Editing a nanobody against a DUF1259 domain-containing protein

The target was a DUF1259 domain-containing protein from Planococcaceae, possibly one domain of it: MSQLKETAIEVASLLDAEVEVTGETCLVKKKRQLNIHTDQNNFSCMLELDISFKKLKDNGHAMNIAEILLLPEELPAFTAAWSSFYRPLPVNFKQRCETNPNIVCLHLESMECPKDFAARLSAALQALEPLESIS

The starting binder was a nanobody (VHH): QVQLQESGGGLVQPGGSLRLSCAASGFTINVVATSWVRQAPGEGREWVSSIYTDNGKTYYADSVKGRFTIARDNVKNTLYLLMDSLKSDDTAVYYCARAVELSPGRYRGYWGQGTQVTVSS

The two are predicted to dock like this:
Amino acid sequence: MSQLKETAIEVASLLDAEVEVTGETCLVKKKRQLNIHTDQNNFSCMLELDISFKKLKDNGHAMNIAEILLLPEELPAFTAAWSSFYRPLPVNFKQRCETNPNIVCLHLESMECPKDFAARLSAALQALEPLESIS
Amino acid sequence: QVQLQESGGGLVQPGGSLRLSCAASGFTINVVATSWVRQAPGEGREWVSSIYTDNGKTYYADSVKGRFTIARDNVKNTLYLLMDSLKSDDTAVYYCARAVELSPGRYRGYWGQGTQVTVSS
Repeated sequence: MSQLKETAIEVASLLDAEVEVTGETCLVKKKRQLNIHTDQNNFSCMLELDISFKKLKDNGHAMNIAEILLLPEELPAFTAAWSSFYRPLPVNFKQRCETNPNIVCLHLESMECPKDFAARLSAALQALEPLESIS
Repeated sequence: QVQLQESGGGLVQPGGSLRLSCAASGFTINVVATSWVRQAPGEGREWVSSIYTDNGKTYYADSVKGRFTIARDNVKNTLYLLMDSLKSDDTAVYYCARAVELSPGRYRGYWGQGTQVTVSS
């Protein structure tokens, strides 16, 4: 079992997602449902999360990238969970946030072990959703 | 289709021990790894430990190294997590997970329902 495959398997488990290894890149196939309420309509849409890692090194570090679309009201919970994670953010962490009236596009990137990035991202995403298991 | 059933959780005092079990049912092929993942109240999921099918390699999160042991019983098709020296920080729902290879280079995780572990302070 290659280190890349082992790392991809760990990420799939942490994000409860399908992952695909192509060359030196691992792509995460995960969607989240948004329920959008306007003055005139309520509707749902499925948003793909743009999550990947590449350039996995022998020490287990890789370039991790996520682009997450959030509703403006979701940003505080996501950010709180992201920053309160038990492992500190690596010094090379970068974040960009673009805000429109109805959507936030959050770009997250870091050089770290993909399982640490995935665990932190899983924590932040769970802060937006109810329990996944049916009670 | 894969069904995973965790058991063995409960209330325990700090310093105590527990053994969690995860029984798998249903016909599955291409299982590549089995893992324990936990989620504390108000927190995200934390990977705890994994064991790989091909060579039995085990991995642990730094937070549990030396205290937790993952083990697999292939005869009973059961995954275990032996937890020693439990701390209040270990309070969480513990999930059993399996990773399956759908096709070369494509993997997917499947989750159980979880079992509650509470370490009283």

The site centred on a target helix running through K5, E6, I9 and L14, and on the strand from E18 to V21. The binder's CDR1 and CDR2 met the helix, CDR3 lay along the strand, and framework residues reached target L14, Y86 and K115. Numbering is sequential along each chain and follows no antibody scheme.

All structures and binding effects described here were computed, and none was measured. Each mutant was made from and compared with the best design so far, called the baseline. Edits always refer to binder residues.

1. A99T + R106N changed two CDR3 residues. A99 had grazed target I9, while R106 had formed a salt bridge with target E18, rested on E20 and sat near the like-charged K29. The mutant ranked about level with the baseline and was not kept. T99 packed against target I9, and N106 kept the E20 contact without the salt bridge. Either that bridge mattered little, or the added packing and reduced repulsion offset its loss.

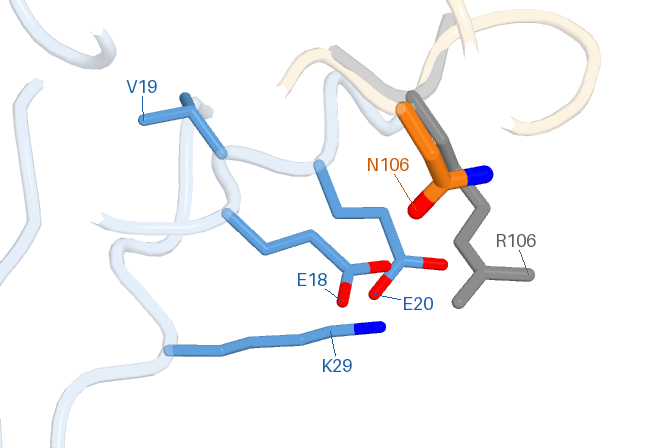
R106N beside target E18, V19, E20 and K29, with the old side chain gray, the new one orange and target residues blue. These views use one predicted model apiece and draw its polar contacts as dashes; some don't hold up in repeat predictions, and the text doesn't count them.

2. L102V + R106K shortened the CDR3 leucine lying on target E18 and replaced the arginine paired with that same glutamate. Predicted binding was essentially unchanged, and the baseline stood. V102 scarcely reached target E18, while K106 lay against E18 and E20 without a salt bridge, again suggesting that this ion pair was dispensable.

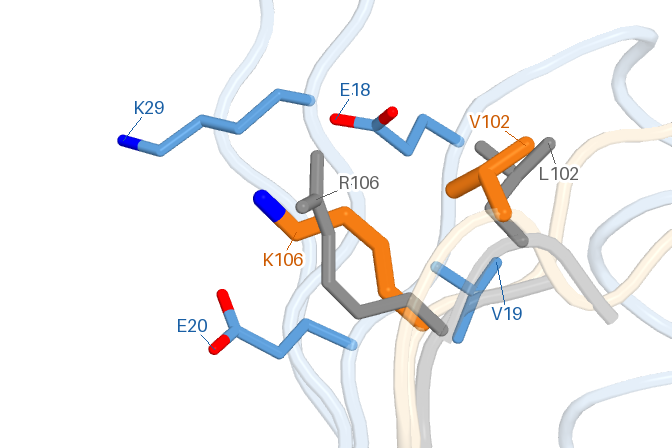
L102V + R106K near target E18, V19, E20 and K29.

3. V32I + A33R enlarged two CDR1 residues, of which V32 had packed against target I9 and A33 had only brushed it. The predicted effect was neutral, so neither edit was retained. The binder shifted: I32 reached target M1 and binder R108 paired with target D16, but binder Y52 lost its packing against E6 and I9. R33 made little contact. Gains and losses may have cancelled.

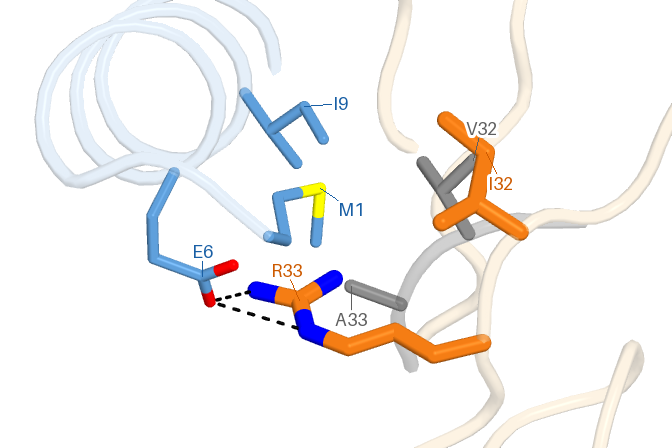
V32I + A33R with target M1, E6 and I9.

4. G109W placed a large ring in CDR3, where glycine had made faint contact with target A17. The modelled interaction stayed about as strong, leaving the baseline unchanged. W109 covered target I9, A12 and S13 and hydrogen-bonded to the I9 backbone. Binder Y52 and Y107 lost packing against target I9 and K5 respectively, which perhaps consumed the benefit.

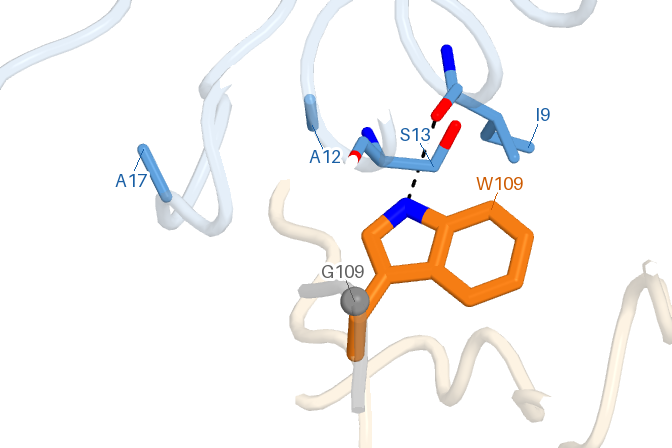
G109W beside target I9, A12, S13 and A17.

5. T34M + A99V altered a CDR1 threonine with no lasting target contact and the CDR3 alanine that grazed target I9. Predicted binding was stronger, and this mutant became the baseline. V99 packed against target I9 and S13, while binder framework residue W111 gained a hydrogen bond to the S13 backbone and contact with L14. Valine plausibly filled a gap beside the helix. M34 did not engage the target, but an indirect contribution could not be excluded.

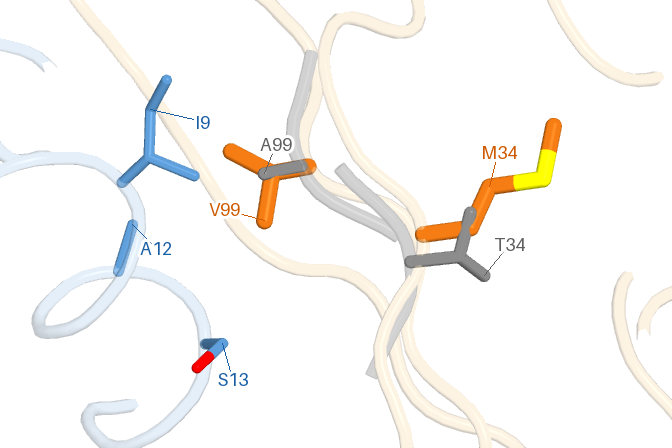
T34M + A99V with target I9, A12 and S13.

6. S35W replaced a small CDR1 residue that lightly touched target S13. The mutant ranked far worse and was discarded. W35 did contact target I9, E10 and S13, so the contacts alone did not explain the result. The indole may have been too bulky for the space against the helix.

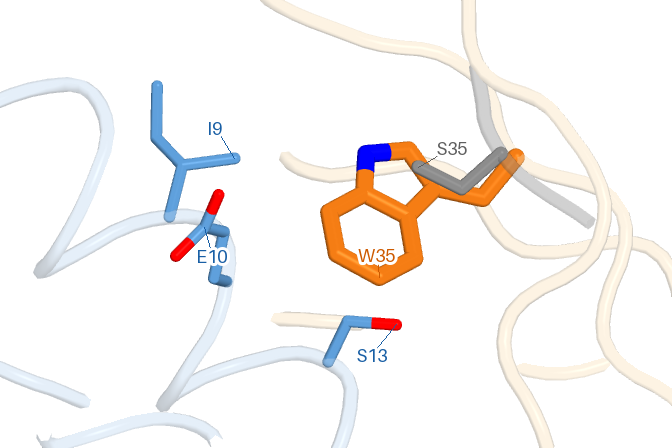
S35W facing target I9, E10 and S13.

7. L102D put an acid in place of the CDR3 leucine resting on target E18. The modelled interaction got weaker. D102 held no consistent contact with the target, probably because a short carboxylate offered less packing surface and was repelled by the acidic strand.

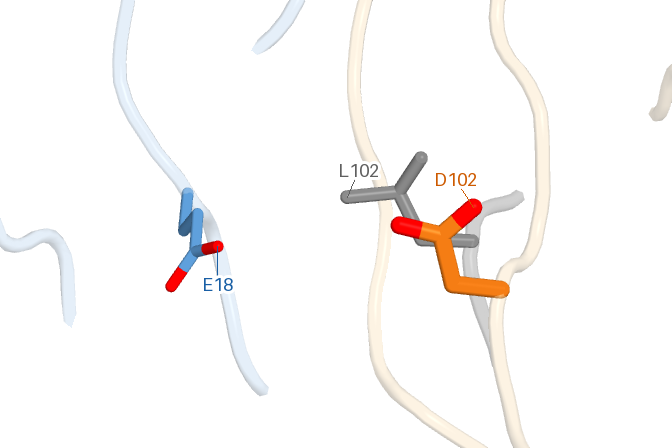
L102D next to target E18.

8. Y52R exchanged the CDR2 tyrosine that lay across target M1, E6 and I9. By the model, this mutant was less likely to bind. R52 lost that packing and brought its positive charge close to target K5. Both the missing aromatic surface and the repulsion probably contributed, despite the glutamates nearby.

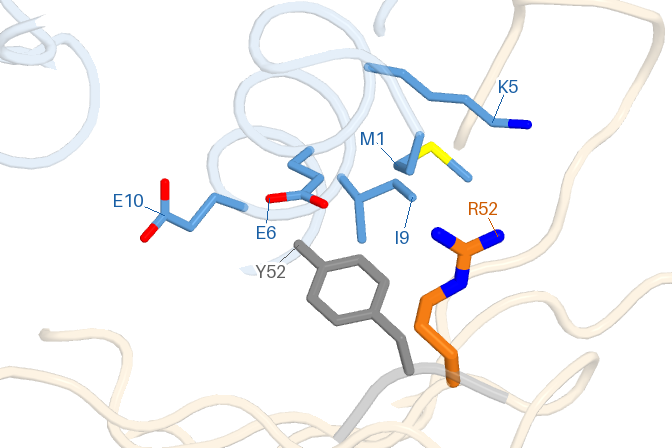
Y52R among target M1, K5, E6, I9 and E10.

9. S35T + G105R changed the serine bordering target S13 and a CDR3 glycine whose backbone hydrogen-bonded to that of target V21. The predicted effect was negative. Yet T35 packed against S13, and R105 preserved the backbone bond while adding contact with V21. The contacts gave no explanation; crowding at position 35 or the loss of glycine's conformational freedom might have been responsible.

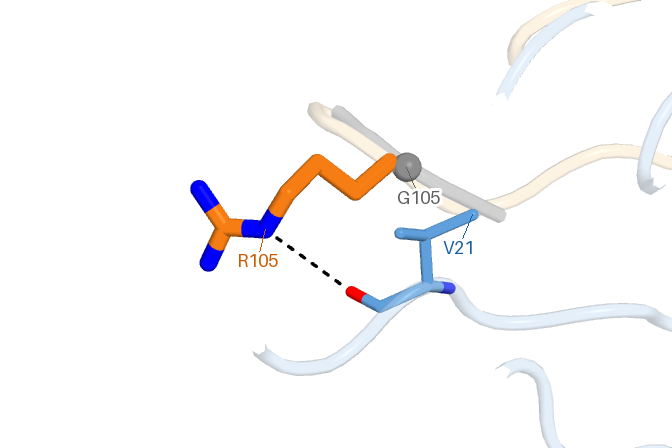
G105R alongside target V21.

10. M34H + V99G replaced the methionine that made no regular target contact and the valine seated on target I9 and S13. Predicted binding was much weaker. The binder could not be placed reliably on the target, so no new contacts could be assigned. Removing valine's packing was a plausible cause, although histidine might also have disturbed CDR1.

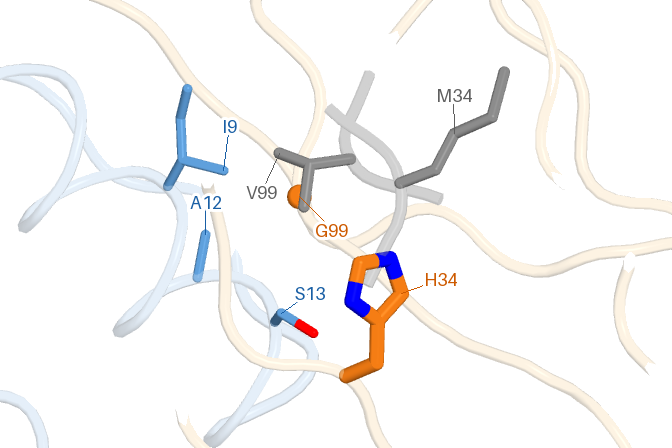
M34H + V99G with target I9, A12 and S13.

11. Y107R removed the CDR3 ring that rested on target A8 and I9, at a position whose backbone paired with target V19. The model judged this mutant far less likely to bind. No dependable bound arrangement emerged. A flexible, charged side chain was presumably a poor match for the nonpolar patch between helix and strand.

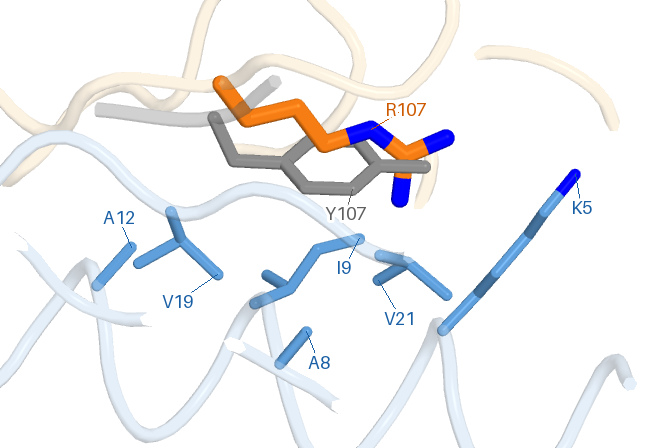
Y107R with target K5, A8, I9, A12, V19 and V21.

12. S35R + Y59W enlarged the serine near target S13 and replaced the CDR2 tyrosine that hydrogen-bonded to target E6. The pair ranked worse. R35 gained a hydrogen bond to S13, but W59 found no stable partner and binder W111 lost its packing against target L14. Bulk at position 35, the missing polar contact at 59, or both could account for the decline.

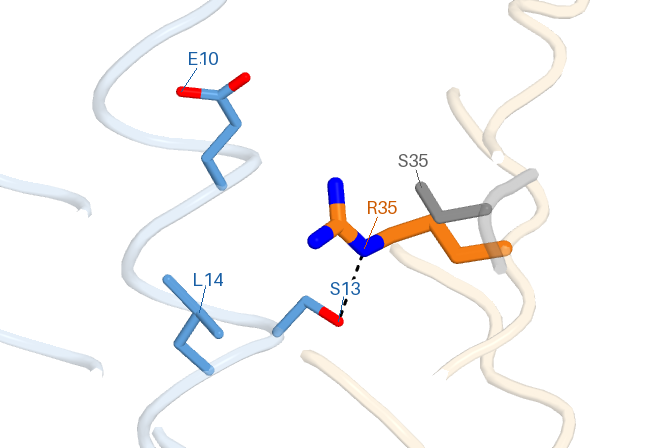
S35R beside target E10, S13 and L14.

13. G109A added a methyl group to the glycine that, in this baseline, just reached target A12. Predicted binding weakened. A109 only skimmed target A12, S13, D16 and A17, while binder V99 and W111 lost packing against S13 and L14 respectively. As with tryptophan on the earlier baseline, a side chain here seemed to disturb other contacts, and alanine offered little in return.

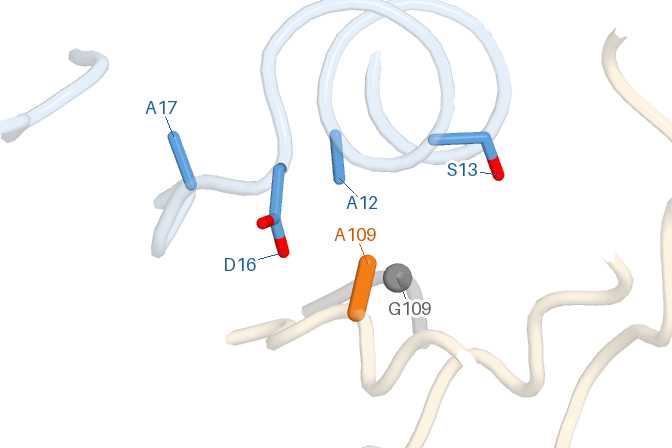
G109A near target A12, S13, D16 and A17.

14. Y107L substituted an aliphatic side chain for the ring on target A8 and I9. The modelled interaction became weaker. L107 kept both contacts and the backbone bond to target V19, and binder E101 gained a salt bridge with target K5. No lost contact accounted for the result, though leucine may have fitted the patch less closely than a flat ring.

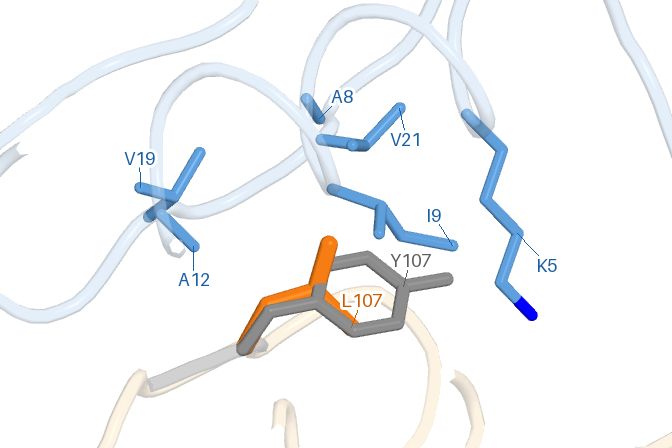
Y107L among target K5, A8, I9, A12, V19 and V21.

15. V99T + Y107F made the residue on target I9 and S13 more polar and removed the hydroxyl from the ring on target A8 and I9. The effect on predicted binding was negative. F107 kept its contacts and added target K5 and V21, whereas T99 lost S13 and binder W111 lost target D16. This pointed toward position 99, but a role for the tyrosine hydroxyl remained possible.

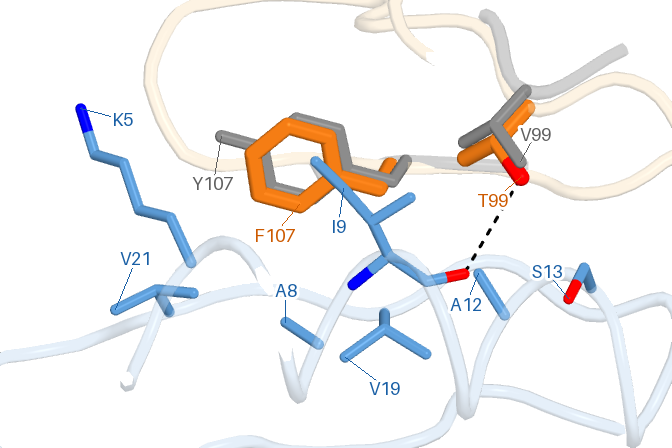
V99T + Y107F with target residues including A8, I9, S13 and V21.

16. Y59N shortened the CDR2 residue that hydrogen-bonded to target E6. The mutant ranked better and became the baseline. N59 bonded to target E10 instead. Binder W47 and Y52 also engaged E10, and binder K57 settled against E6. The compact amide apparently supplied a polar partner while letting its neighbours approach the helix.

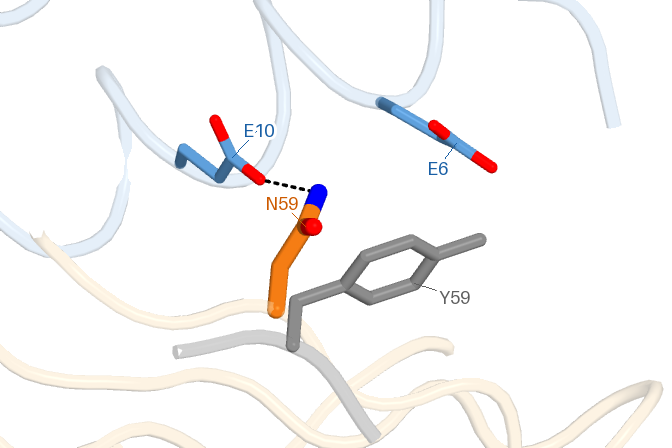
Y59N beside target E6 and E10.

17. A97M + R106T changed two CDR3 residues: an alanine that grazed target S13 and the arginine contacting target E18 and E20. The modelled interaction got much weaker. M97 packed against S13, and T106 hardly touched the strand. Binder Y52 and N59 lost hydrogen bonds to the helix, and V99 lost target S13. Since earlier mutants had tolerated losing the R106 salt bridge, crowding by methionine seemed the likelier cause, though neither edit was tested alone.

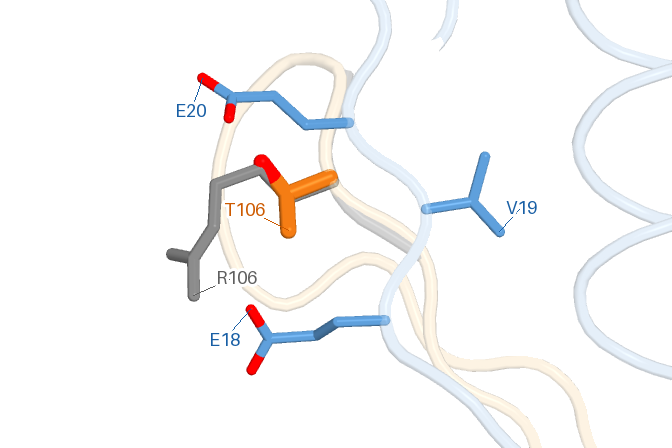
R106T alongside target E18, V19 and E20.

18. R108T + G109Y replaced the CDR3 arginine that formed a salt bridge with target D16 and lay on A17, together with the glycine near target A12. The predicted effect was strongly negative, and the baseline stood. T108 touched target E18 instead, while Y109 packed along the helix and hydrogen-bonded to its backbone. Binder V32, Y52 and V99 each lost a helix contact. Displacement by the ring, loss of the salt bridge, or both probably outweighed the additions.

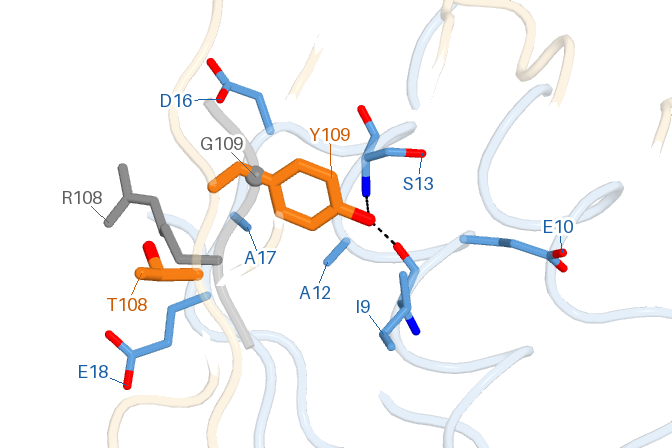
R108T + G109Y with target residues including I9, A12, S13, D16 and E18.

The best design was mutant 16, carrying T34M + Y59N + A99V. It ranked far better than the starting nanobody, and its interface was predicted with moderate confidence.

Its sequence was: QVQLQESGGGLVQPGGSLRLSCAASGFTINVVAMSWVRQAPGEGREWVSSIYTDNGKTNYADSVKGRFTIARDNVKNTLYLLMDSLKSDDTAVYYCARVVELSPGRYRGYWGQGTQVTVSS

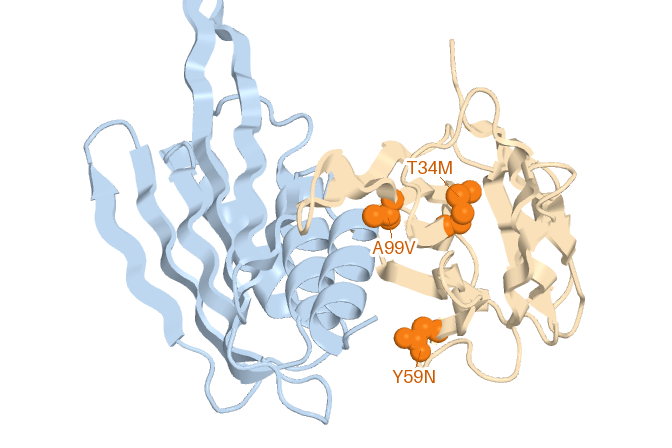
The whole final complex, with the target pale blue, the binder pale orange and side chains that differ from the start as orange spheres.

Against this target, the predictions favored close nonpolar packing around helix residue I9, supplied by binder V32, Y52, V99 and Y107. Tyrosine was preferred at 52 and 107 over the replacements tried, and valine did best at 99, in company with M34. Target E6 and E10 called for polar partners, provided by a short amide at binder position 59 along with Y52 and K57. Along the target strand, binder G105 and Y107 made backbone hydrogen bonds, and position 102 suited a nonpolar residue. Binder R106 and R108 paired with target E18 and D16, although R106 appeared replaceable. Framework W47 and W111 extended the packing around target L14.

The predictions argued against arginine at binder positions 52 and 107, aspartate at 102 and tryptophan at 35. More tentatively, they favored leaving S35, A97 and G109 small. Larger side chains at these positions added contacts near target S13, often at the expense of existing ones, and no mutant carrying one improved predicted binding.